Designing a minibinder against a bacterial DUF2867 domain-containing protein

The surface that the binder covers on this DUF2867 domain-containing protein is built from helices and a neighbouring loop. It is rich in aromatic and aliphatic side chains, with several arginines among them. All structures and binding effects described here were computed, not measured.

Target sequence: MLIDQLLPNFDIQARYQIDIDAPVERAYAVARHHDMRDSFIIRWLCRLRGLPKSSLTFEGMFKLGFVQLADKPSQEIVFGLVGRFWTPSPQILRIQADDFLTFNQPGFAKVVGNIAFMPRSDAMGVRVSTETRVRCFGNSSRRAFRLYWLLIAPFSGIIRKEWLRLIKHRAEAR

Starting binder, 82 residues: MKEIRFYVEDEELGVSFTLEIKDGEVYVSSNDKELQRLLIGRLKLFKKIAEEEGVSDDEEEELLKFATEMFAEGYLEYLKDR

Here is the predicted structure of the unmutated complex.
Amino acid sequence: MLIDQLLPNFDIQARYQIDIDAPVERAYAVARHHDMRDSFIIRWLCRLRGLPKSSLTFEGMFKLGFVQLADKPSQEIVFGLVGRFWTPSPQILRIQADDFLTFNQPGFAKVVGNIAFMPRSDAMGVRVSTETRVRCFGNSSRRAFRLYWLLIAPFSGIIRKEWLRLIKHRAEAR
Amino acid sequence: MKEIRFYVEDEELGVSFTLEIKDGEVYVSSNDKELQRLLIGRLKLFKKIAEEEGVSDDEEEELLKFATEMFAEGYLEYLKDR
Repeated sequence: MLIDQLLPNFDIQARYQIDIDAPVERAYAVARHHDMRDSFIIRWLCRLRGLPKSSLTFEGMFKLGFVQLADKPSQEIVFGLVGRFWTPSPQILRIQADDFLTFNQPGFAKVVGNIAFMPRSDAMGVRVSTETRVRCFGNSSRRAFRLYWLLIAPFSGIIRKEWLRLIKHRAEAR
Repeated sequence: MKEIRFYVEDEELGVSFTLEIKDGEVYVSSNDKELQRLLIGRLKLFKKIAEEEGVSDDEEEELLKFATEMFAEGYLEYLKDR
């Protein structure tokens, strides 16, 4: 997995998966063009963080400061973000992919997320998974993020499951 | 220790809650009993961990207010979509 190379050490990890009855190339194409504007959970996050609705598309995420770290078609897409996510003014840093691997400034956290595509054995479908990893730099930021995550984690999980559900729905609709 | 009180409301659902911090203690009241139950349990764990980690009063207060607001708003949006 490319995510293992991009953030091998982390303080927080979450994984979700769904089985999709569609060709892997179709599921990958849907994921590349996803639109989360209909998701209530994503709308909630945008409202609370002051994000525009345009950021609810895959391409719109990059306007917020997400960087694509890797893209292996029909296998894995990895994206990253750097900021102080546990604060109301999250200080998201604009960072290039080449600089992401070595970034370690105290007071910040790095987030790496992926979406991975695994053909199911003799089935005509694909297992699609998403993993999120967070690494905090500095004891103060790690402590603050862990407390923040204690209250937020249930809704982060709902958002990831909603994302996978939308991909499944659209990939299977052909 | 500073006393803090804030209020979250959704008129469409008729749901509200109040969070209050007095003398280092956290009080939650709500007309939605499930919201109240979920918050109280997580806030007790939050305070236990914050004390064990030696978090300053100012840092604890800021994190508590922000994270509780996000949780409450998320729960209210979830109810609208049920």

Each design was compared with the parent sequence, meaning the best binder up to that point. Mutated positions always belong to the binder.

Design 1. F to M at position 66 and Y to R at position 75 removed two aromatic rings from the binder's second helix. The starting binder had no reliable placement on the target, so their contacts were unknown. The result was a predicted loss. The variant could not be placed reliably either, leaving the cause open.

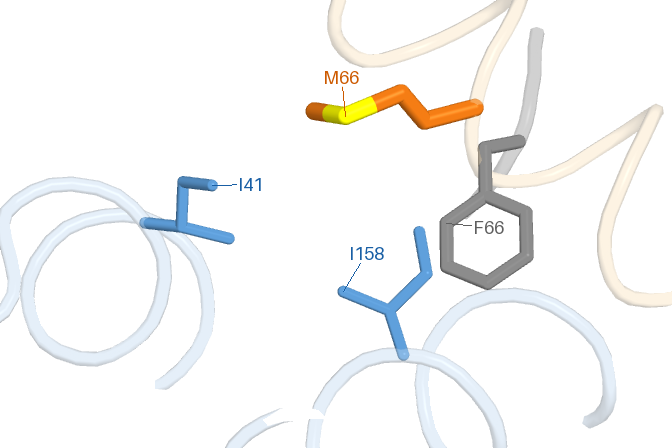
F to M at position 66 near target I41 and I158, with the old binder laid onto the new pose (old side chain gray, new one orange, target residues blue). Dashes in these pictures mark polar contacts in a single prediction; the text goes by what most predictions agree on, which may be fewer bonds.

Design 2. F to Y at position 46, in the first helix, and A to S at position 67, in the second, each added a hydroxyl group to a residue with no known partners. Predicted affinity fell. Hydroxyls are costly to bury without a hydrogen bond, but the binding geometry was too uncertain to confirm that explanation.

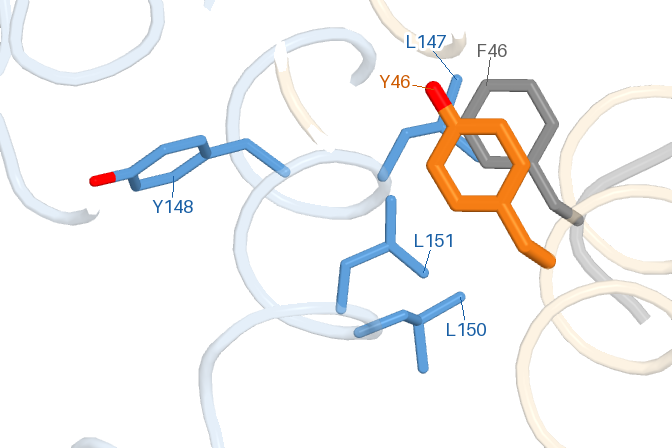
F to Y at position 46, with target L147, Y148, L150 and L151.

Design 3. Two helical glutamates with undefined contacts were replaced, by E to R at position 53 and E to W at position 73. A predicted loss followed. With no dependable model of the complex, it could not be traced to either the charge reversal or the bulky ring.

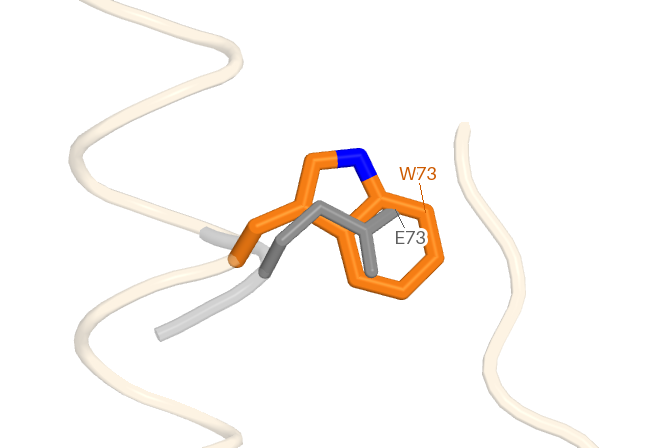
E to W at position 73, with the old binder laid onto the new pose and no target residue close enough to draw.

Design 4. The second helix received E to H at position 59 and Y to M at position 75, neither at a site with established contacts. Predicted affinity dropped, and the binder's location remained uncertain.

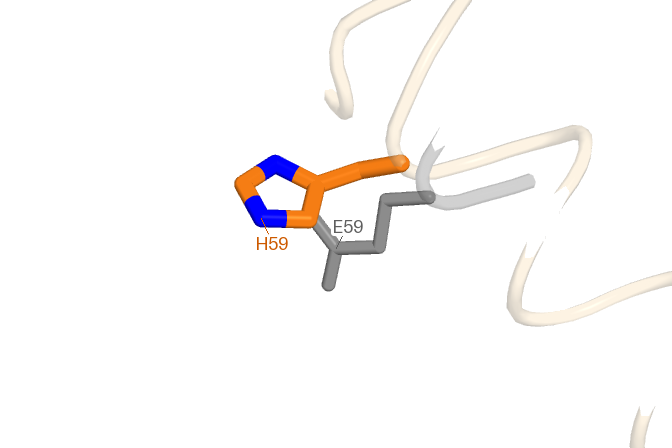
E to H at position 59, with the old binder laid onto the new pose and no target residue within drawing range.

Design 5. E to D at position 53 shortened an acid in the first helix, and D to E at position 81 lengthened one near the end of the second. Neither had a known partner. Although charge was conserved, this was a predicted loss, with no trustworthy complex to explain it.

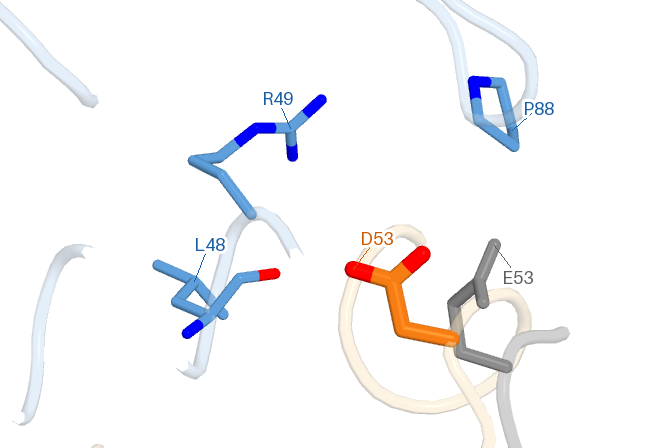
E to D at position 53 near target L48, R49 and P88, with the old binder laid onto the new pose.

Design 6. R to Y at position 42 and E to L at position 53 removed two charges, their contacts unresolved, from the first helix. Predicted affinity fell and the starting binder remained the parent sequence. The added hydrophobic surface did not settle the binder's placement.

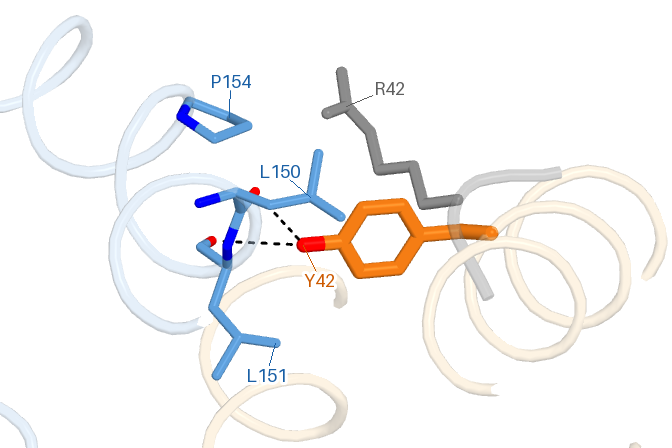
R to Y at position 42, with target L150, L151 and P154.

Design 7. M to L at position 70 and D to N at position 81 altered two second-helix residues whose contacts were likewise unknown. This brought a predicted gain, and both mutations were carried forward. The binder now had a well-defined position, with L70 against target L48, Y148 and I152, and N81 against target F40. Leucine may suit that greasy patch, and a neutral amide may sit beside a ring more easily than an acid, though the two effects were not separated.

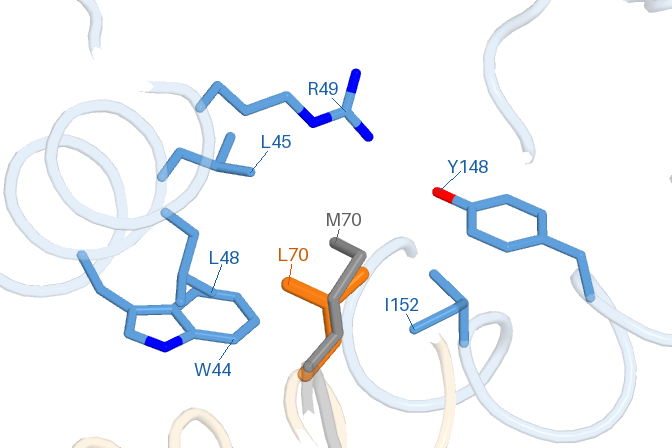
M to L at position 70, with target W44, L45, L48, R49, Y148 and I152.

Design 8. E to R at position 69 was paired with L to V at position 70. E69 had no steady target contact, while L70 had touched target L48, Y148 and I152. Predicted affinity rose, making this the parent sequence. R69 only grazed target L48, and V70 kept target L48 and I152 while trading Y148 for W44. These small shifts did not reveal which mutation helped.

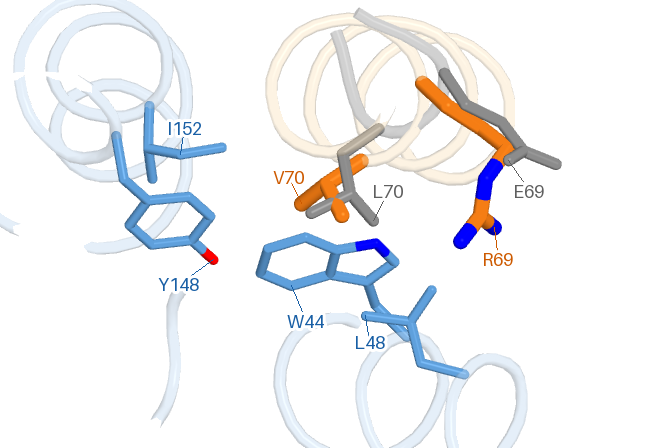
L to V at position 70 and E to R at position 69, with target W44, L48, Y148 and I152.

Design 9. R to K at position 5, in the first strand, and E to K at position 51, in the first helix, changed residues lacking steady target contacts. V to L at position 70 replaced the valine touching target W44, L48 and I152. The predicted loss was large. Neither lysine engaged the target, and L70 retained only L48 and I152. Binder F66 gained contact with target R49, while binder A67 lost target Y148. The helix may have shifted, but the contacts hardly explain so steep a fall.

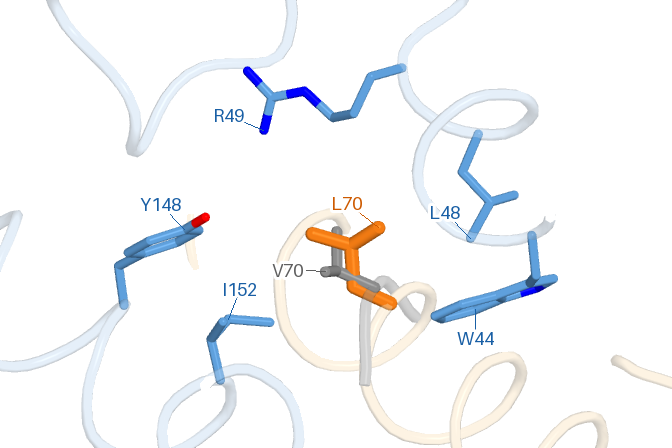
V to L at position 70, with target W44, L48, R49, Y148 and I152.

Design 10. Q to L at position 36, a first-helix site without steady target contact, accompanied V to L at position 70, again replacing the valine beside target W44, L48 and I152. Predicted affinity was essentially unchanged, and design 8 stayed the parent sequence. L36 found no partner, and L70 touched target L48 and I152 as in design 9, suggesting that this leucine alone had not caused that large loss.

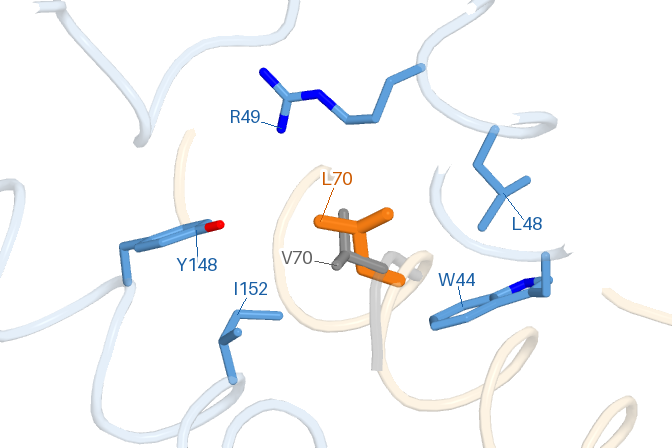
V to L at position 70, among target W44, L48, R49, Y148 and I152.

Design 11. L to R at position 45 replaced a leucine resting on target L150, and E to R at position 77 replaced an acid salt-bridged to target R47. The pair gave a predicted loss. R45 still reached target L150, while R77 lay against target F40 with its positive charge close to R47. Turning attraction into repulsion was a likely cause, although the charge at position 45 may have contributed.

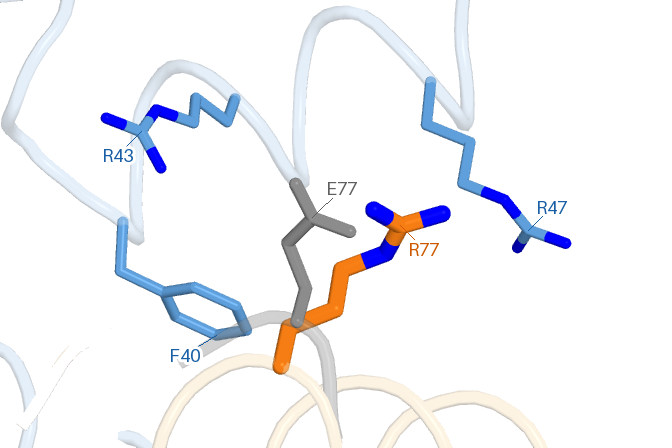
E to R at position 77, with target F40, R43 and R47.

Design 12. The mutations were R to I at position 42, F to I at position 46 and N to D at position 81. R42 had hydrogen-bonded to the backbone of target L150 and touched P154, F46 had covered target L147 and L151, and N81 had leaned on target R43. Predicted affinity fell sharply, and the binder lost its defined placement. Isoleucine offers neither arginine's hydrogen bond donors nor phenylalanine's broad face, and the aspartate undid part of design 7. Any of these could have mattered.

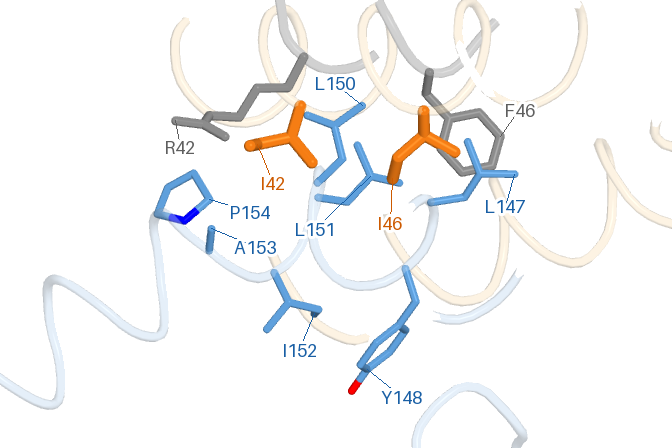
R to I at position 42 and F to I at position 46, with the variant laid onto the earlier pose beside target L147, Y148 and L150 through P154.

Design 13. F to I at position 6, in the first strand, and E to K at position 51 changed residues with no steady target contact. V to L at position 70 once more replaced the valine touching target W44, L48 and I152. A predicted gain made this the parent sequence. I6 and K51 stayed clear of the target, but L70 touched target W44, L48, Y148 and I152, and its backbone hydrogen-bonded to W44. Design 9 differed only at positions 5 and 6, so the strand may influence how the binder presents its helices.

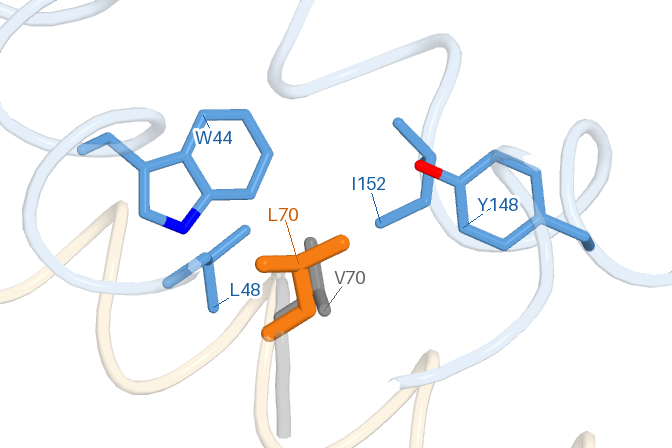
V to L at position 70, with target W44, L48, Y148 and I152.

Design 14. The second helix took F to N at position 66, L to F at position 70 and F to L at position 71. On the target, F66 had touched W86, T87, P88 and Y148, L70 had touched W44, L48, Y148 and I152, and F71 had met F155. A large predicted loss resulted, and no reliable complex remained. Removing two rings and crowding a third into the leucine's place probably spoiled the hydrophobic fit.

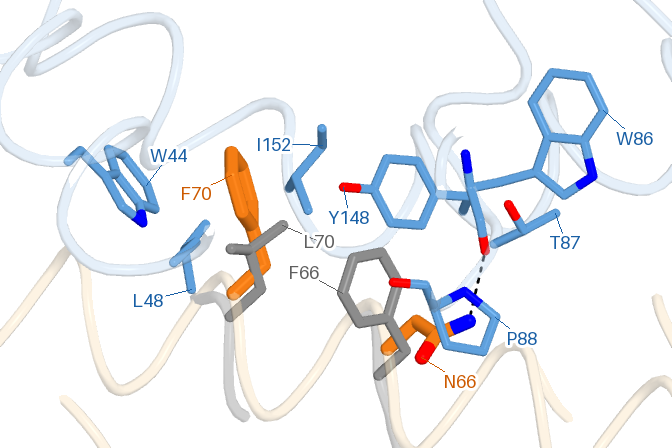
L to F at position 70 and F to N at position 66, with target W44, L48, W86, T87, P88, Y148 and I152.

Design 15. Q to L at position 36 was combined with L to M at position 64, in the second helix. Q36 had no steady target contact, and L64 only brushed target L151. Predicted affinity rose, and both mutations were kept. L36 stayed off the target and M64 brushed the same leucine, so the contacts did not explain the gain.

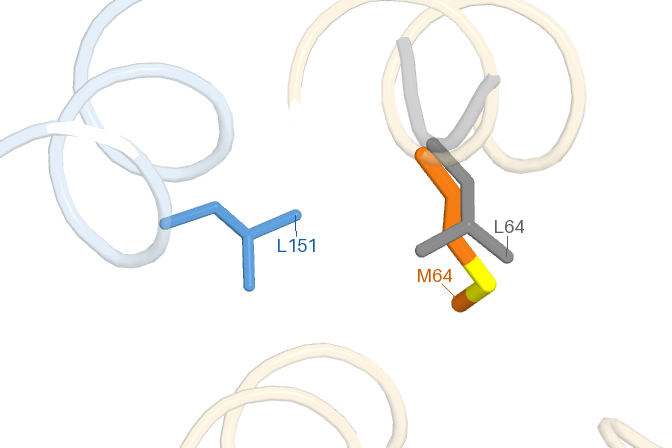
L to M at position 64, with target L151.

Design 15 was the best overall, with a confidently modelled interface and a large predicted gain over the start. It carried I6, L36, K51, M64, R69, L70 and N81.

Final binder: MKEIRIYVEDEELGVSFTLEIKDGEVYVSSNDKELLRLLIGRLKLFKKIAKEEGVSDDEEEELMKFATRLFAEGYLEYLKNR

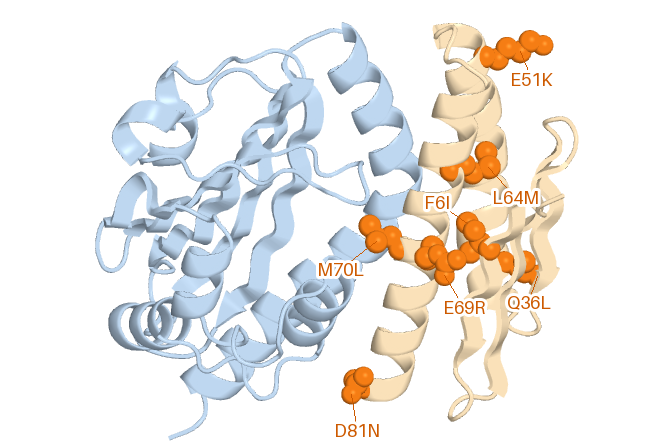
The final complex, with the target pale blue, the binder pale orange and side chains that differ from the start as orange spheres.

The predictions favor a binder that covers this target's hydrophobic surface with two helices. In the first, binder L43, L45, F46, I49 and A50 lay over target L147, L150 and L151. In the second, binder L63 and F66 reached the target's W86 loop, A67 fitted against target Y148 and L151, and F71 and Y78 covered target F155 and F40 respectively. Aromatic rings appear preferred at binder positions 46, 66 and 71, and leucine or valine at position 70, facing target L48 and I152.

Around that core, the predictions favor matched polar partners: acids at binder positions 59 and 77 for target R143 and R47, arginine at 42 for the backbone of target L150, and asparagine at 81 for target R43 and F40. They argue against positive charge facing target R47, smaller or polar replacements for the core rings, and a bulky ring at binder position 70. Because mutations always came in groups, these preferences remain inferences.